# Substitutions in a minibinder against an SOS-response transcriptional repressor

The target was an SOS-response transcriptional repressor.

Target sequence: MRNFKLKAFFTQNGIKLKDVAKDLKITESTFSQKINRKNGKDFTTREIKYLCEKYNLSSDNYFF

Starting binder: SAKKLVLKILRKIFMFEVSGALKNLEALEVVGEDGTSVKIPKSVLKKIEKEDDFAAQKKIIYKWLLENFAKDNPEVRKVVEERLAELQ

Modelled complex:
Amino acid sequence: MRNFKLKAFFTQNGIKLKDVAKDLKITESTFSQKINRKNGKDFTTREIKYLCEKYNLSSDNYFF
Amino acid sequence: SAKKLVLKILRKIFMFEVSGALKNLEALEVVGEDGTSVKIPKSVLKKIEKEDDFAAQKKIIYKWLLENFAKDNPEVRKVVEERLAELQ
């Protein structure tokens, strides 16, 4: 269930996860680990700020 | 409500961390709608700042709340325990 809301947002809006990874300047593997919370990985506050500003997301709803 | 207070704490930590101002605080005080007050000390804020990963930062906050705040606040305890379990 973790990150399902964010993944659903990208899918619903036709946003490719590889393109988001490129924008964050991380690898697709790192992005996959973060969005799926693999091995306790998550986005940094800088990355969260970027995503919320670019896609007009509520940080409360998608990250907190 | 307890959920609103926990979210307010996370929001304040996030905003100070993003701005780079977290390191300048001697403590972070958060007051809920019912007047419930939480004061997070500098020692905890320093631990949070050392982590780059937001889940790791949340875990520090939640563990501190369980140890230092939640015993007198069962609704907060429940919310924090649920959220901590989701991170693990």

However plausible they look, the structures and binding effects described here were predicted, not measured.

## D53R

We began with binder Asp53, a loop residue that lay against target Lys41 and Asp42 and hydrogen-bonded to the Asp42 backbone. The arginine mutant ranked far lower than the starting design. It could not be placed reliably on the target, so we can only guess that a long, positive side chain clashed with Lys41.

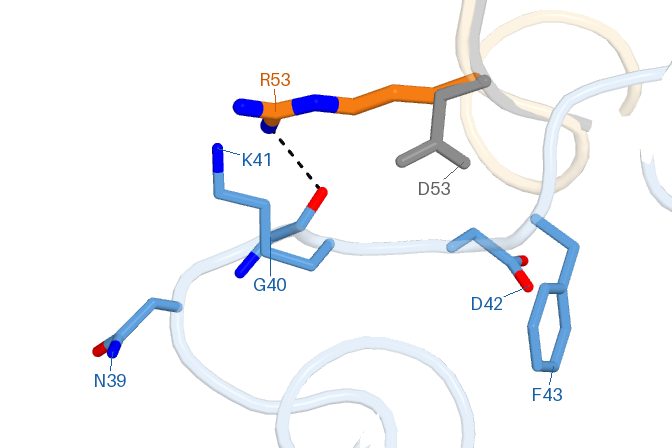
D53R near target Asn39 through Phe43, with the old side chain gray, the new one orange and the target's residues blue. Only one of the repeated predictions is pictured each time, with dashes for its possible hydrogen bonds; the discussion ignores those that don't recur across predictions.

## F14Y

Binder Phe14, on helix 1, sat among target Thr45, Ile48, Lys49 and Phe64. Tyrosine was predicted to be harmless but no help, and was not kept. Its ring retained most of that packing, and it reached target Ser59 and hydrogen-bonded to the Lys49 backbone. Apparently the ring mattered more than the added hydroxyl.

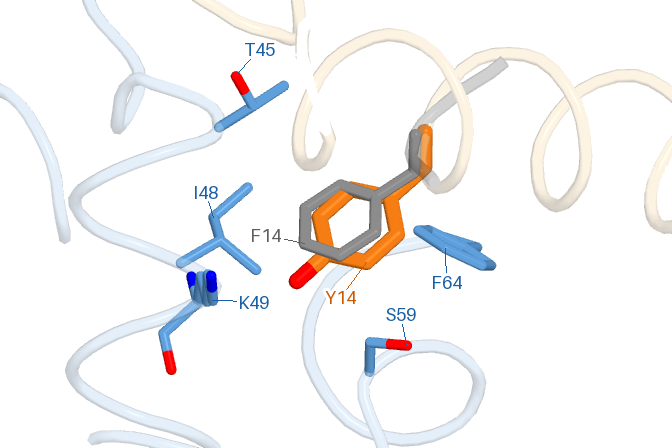
F14Y among target Thr45, Ile48, Lys49, Ser59 and Phe64.

## R83S

From helix 4, binder Arg83 hydrogen-bonded to the backbone of Phe64, the last residue of the target chain. Serine was predicted to weaken binding. It made no lasting contact, presumably because it was too short to span the gap.

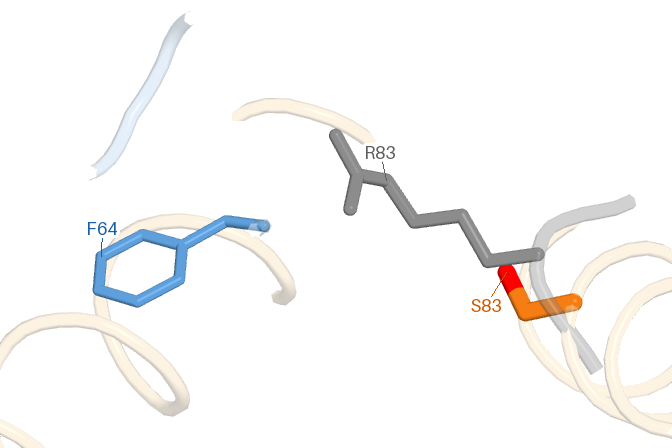
R83S with target Phe64.

## D53F

Back in the loop, binder Asp53 touched target Lys41 and held its negative charge close to that of target Asp42. The calculation strongly favored phenylalanine, and this mutant became the current lead. The ring rested against the same two residues but gave up the hydrogen bond to the Asp42 backbone. Relief from charge repulsion, along with a broader packing surface, probably outweighed that loss.

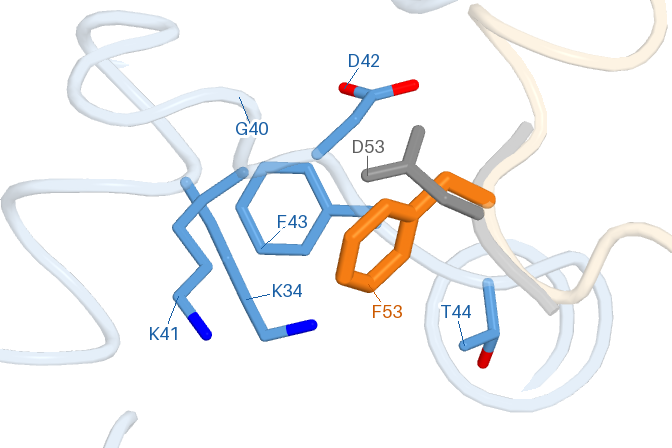
D53F beside target Lys34 and Gly40 through Thr44.

## R11N and L87Q

Binder Arg11, on helix 1, formed a salt bridge with target Asp60 and leaned on Phe64, while binder Leu87, on helix 4, only grazed target Arg37. The double mutant was expected to be a much weaker binder than the current lead. Asn11 still touched Phe64, but the salt bridge was gone, Gln87 had no regular partner, and binder Leu7 lost contact with Phe64. The missing charge pair was the likeliest cause, although neither substitution was tested alone.

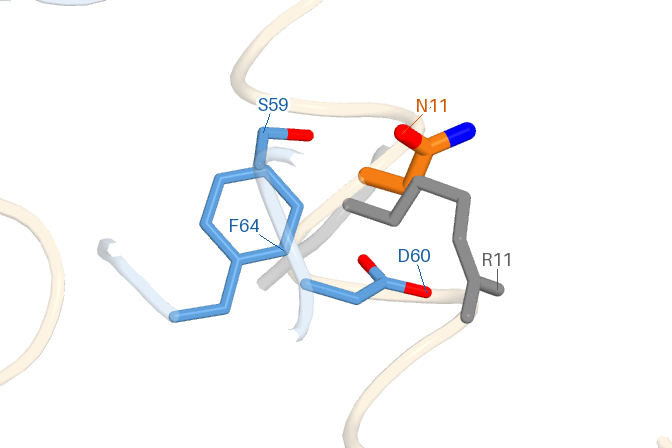
R11N near target Ser59, Asp60 and Phe64.

## D52Q

Binder Asp52, in the loop, just brushed target Phe43, Thr44 and Thr45. Glutamine was predicted to be very harmful. It still skimmed both threonines, and new contacts even appeared elsewhere, including a hydrogen bond from binder Gln57 to Thr45. The contacts did not explain the drop.

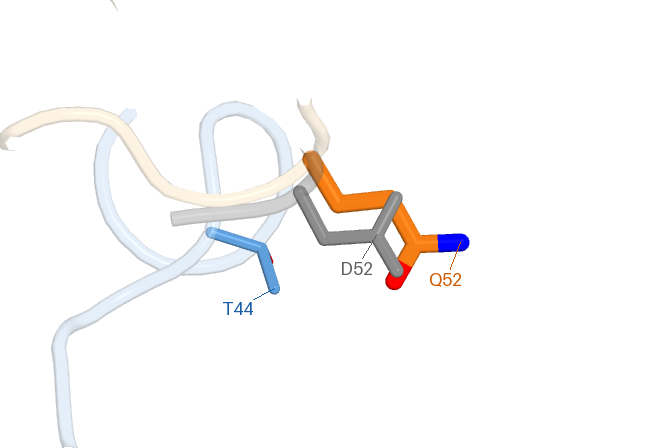
D52Q beside target Thr44.

## L10K and F53I

Binder Leu10, on helix 1, met target Phe64, and binder Phe53 covered target Lys41 and Asp42. Changing them to lysine and isoleucine was strongly disfavored by the calculation. No trustworthy arrangement of the complex emerged. A charge beside the greasy Phe64 ring could have been costly, as could losing the flat ring at position 53, but we could not separate the two.

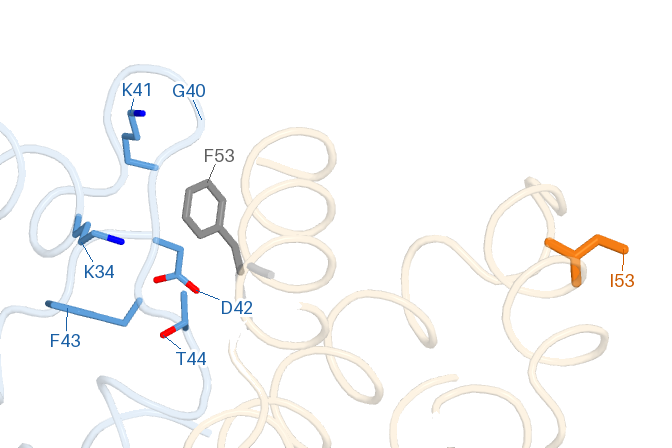
F53I laid onto the earlier design's pose, with target Lys34 and Gly40 through Thr44.

## F54I

On helix 3, binder Phe54 nestled against target Thr45, Ile48 and Phe64 and shared a backbone-to-backbone hydrogen bond with target Phe43. The isoleucine mutant ranked lower than the current lead. It kept that bond and added one to target Asp42, but lost its packing with Thr45. Other contacts shifted both ways, with binder Phe53 letting go of target Lys41. A smaller, branched side chain probably filled this site less well.

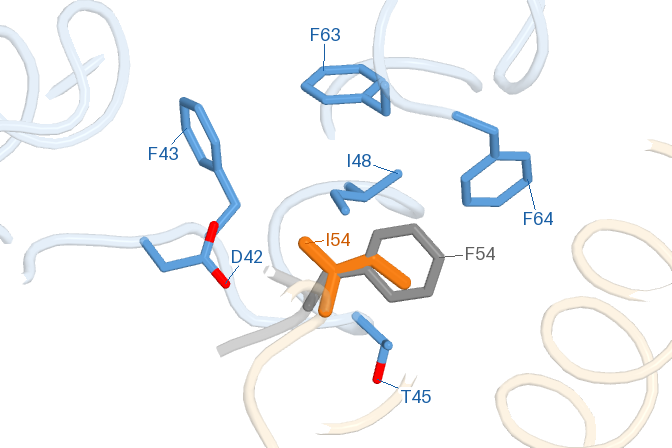
F54I among target Asp42, Phe43, Thr45, Ile48, Phe63 and Phe64.

## D52A

Next, alanine replaced binder Asp52, with its faint contacts to target Phe43 through Thr45. This was predicted to weaken binding greatly. Ala52 grazed both threonines, binder Glu17 and Gln57 gained hydrogen bonds to Thr45, and binder Phe53 lost target Lys41. Again the contacts gave no clear answer. Since glutamine had also fared badly, the aspartate may have shaped the loop or supplied a useful negative charge near a positively charged target.

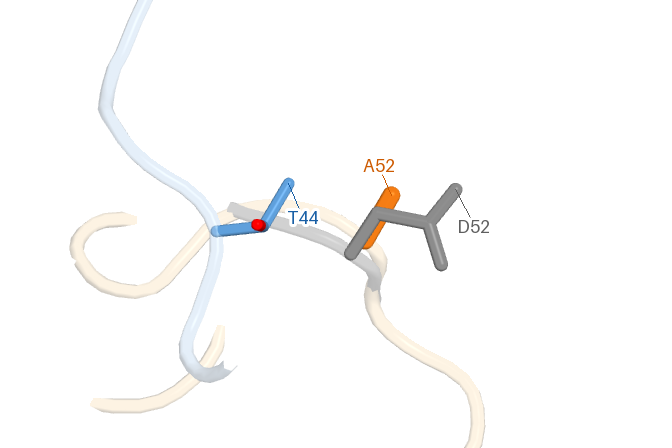
D52A beside target Thr44.

## S37T and F53D

Binder Ser37, on strand 2, had no persistent target contact and became threonine, while binder Phe53, against target Lys41 and Asp42, reverted to aspartate. The pair was predicted to be harmful. Thr37 stayed out of contact, and Asp53 regained both its hydrogen bond and its like-charge encounter with Asp42. Given the earlier D53F result, the reversion was probably responsible.

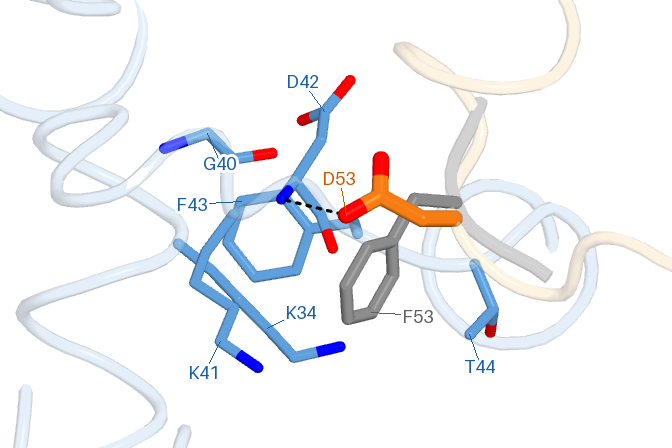
F53D beside target Lys34 and Gly40 through Thr44.

## F14Y and V18W

This mutant enlarged two neighbors on binder helix 1: Phe14, which touched target Thr45, Ile48, Lys49 and Phe64, and Val18, which shared Thr45 and Lys49. It ranked far lower than the current lead, and its binding position could not be modelled with confidence. Tyrosine alone had been tolerated in the starting design, so suspicion fell on the tryptophan, or on crowding between two rings one helical turn apart.

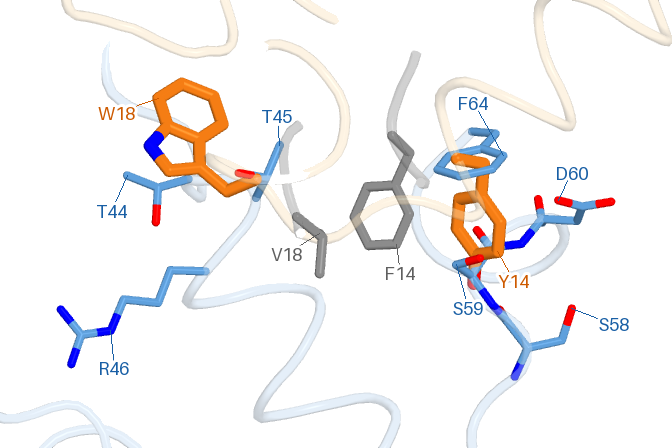
F14Y and V18W laid onto the earlier design's pose, with target Thr44 through Arg46, Ser58 through Asp60, and Phe64.

## E17Q and Q57K

Binder Glu17, on helix 1, rested against target Thr45, which binder Gln57, on helix 3, scarcely reached. Glutamine and lysine together were predicted to strengthen binding, and both joined D53F in the current lead. Gln17 hydrogen-bonded to Thr45, while Lys57 remained marginal. Binder Phe53 extended to target Gly40 and binder Lys58 engaged target Phe64, though binder Val18 lost Thr45. A neutral amide may have suited the threonine better, but neither substitution could be credited alone.

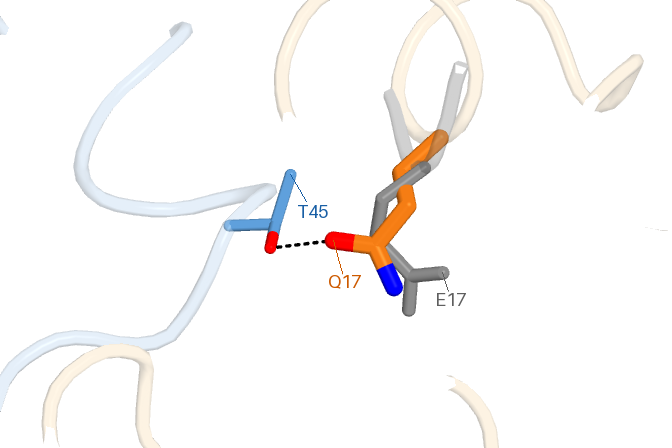
E17Q beside target Thr45.

## A85K

Binder Ala85, on helix 4, made no sustained contact with the target. The lysine mutant ranked about level with the current lead and was not adopted. Lys85 found no partner either, which probably explained the indifference.

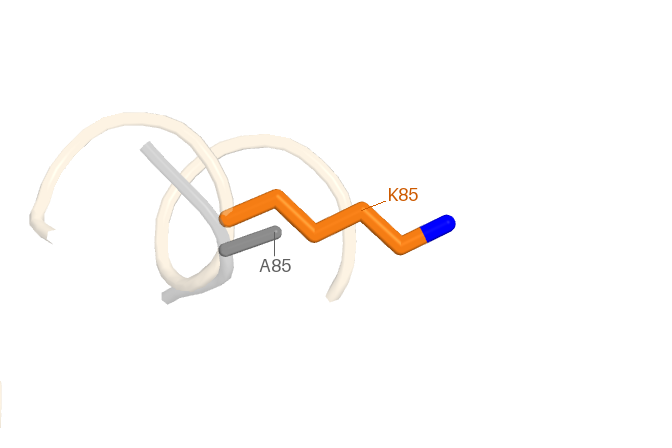
A85K, with no target residue close enough to draw.

## L7F and F53P

Binder Leu7, on helix 1, touched target Phe64, and binder Phe53 now spanned target Gly40, Lys41 and Asp42. With phenylalanine at 7 and proline at 53, the mutant was expected to be a weaker binder. Phe7 still met Phe64, but Pro53 reached only Asp42, and binder Gln17 lost its hydrogen bond to target Thr45. The shrunken loop contact was a plausible cause, though L7F may have contributed.

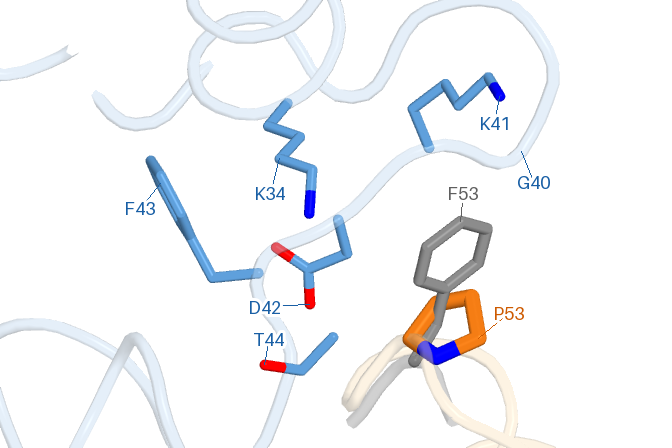
F53P beside target Lys34 and Gly40 through Thr44.

## V18W

In the current lead, binder Val18 packed only against target Lys49. Tryptophan on its own was disfavored by the calculation. For all its size, it too reached only Lys49, suggesting that the extra bulk had nowhere useful to go.

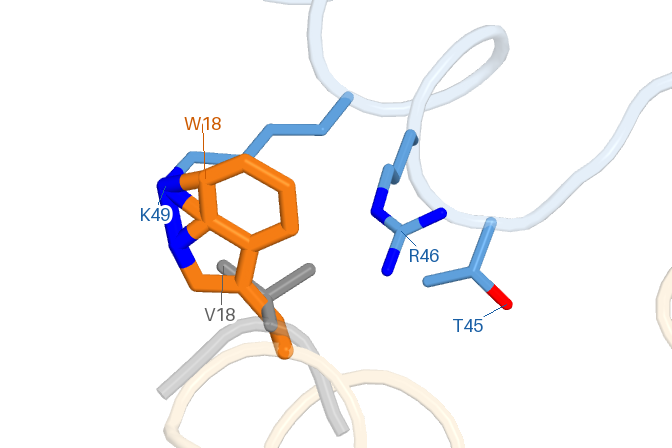
V18W near target Thr45, Arg46 and Lys49.

## V18N

Asparagine then replaced that same binder valine beside target Lys49. The substitution was predicted to be helpful and was carried into the current lead. Asn18 packed against target Thr45 and Lys49, and hydrogen-bonded to the Thr45 side chain and the backbones of Thr45 and Arg46. Binder Phe54 and Lys57 also gained packing with Thr45, although binder Gln17 lost its hydrogen bond there. A compact amide could apparently satisfy polar groups at the start of this target helix that valine and tryptophan had left unused.

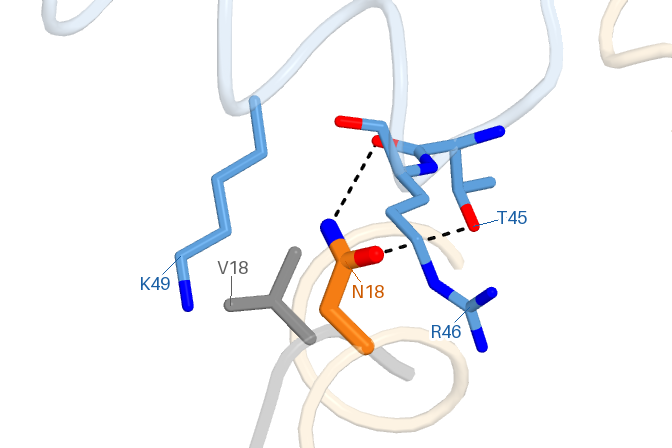
V18N near target Thr45, Arg46 and Lys49.

## The design with E17Q, V18N, D53F and Q57K

That mutant was the best overall. It ranked far higher than the starting design, and its interface was predicted with confidence.

Final binder: SAKKLVLKILRKIFMFQNSGALKNLEALEVVGEDGTSVKIPKSVLKKIEKEDFFAAKKKIIYKWLLENFAKDNPEVRKVVEERLAELQ

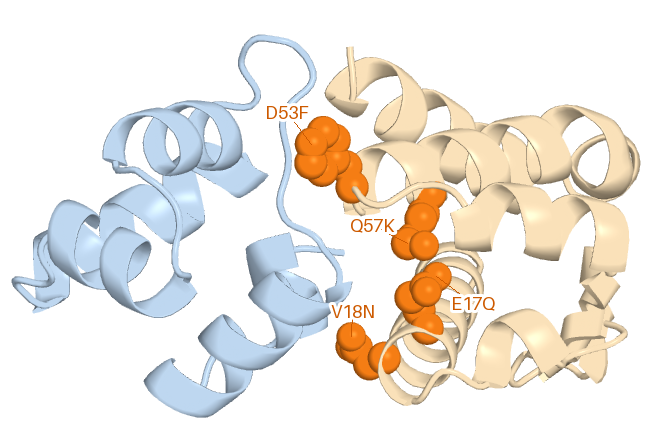
The whole final complex, with the target pale blue, the binder pale orange and the side chains that differ from the start as orange spheres.

So what did this target want? The predictions favored a hydrophobic center, with binder Leu7, Leu10, Phe14 and Phe54 around target Phe64 and the two binder rings also covering target Thr45 and Ile48. At its rim they favored long, positive side chains: binder Arg11 for target Asp60, and binder Arg83 for the Phe64 backbone.

They also favored an aromatic ring at binder position 53, over target Gly40 through Asp42, and a small amide at position 18, beside target Thr45. Binder Gln17 and Lys57 were supported only as a pair.

On the binder, the calculations argued against aspartate or arginine at 53, bulk at 18, trading the ring at 54 for isoleucine, and shortening Arg83 or, probably, Arg11. They also favored leaving Asp52 alone, even though it hardly touched the target.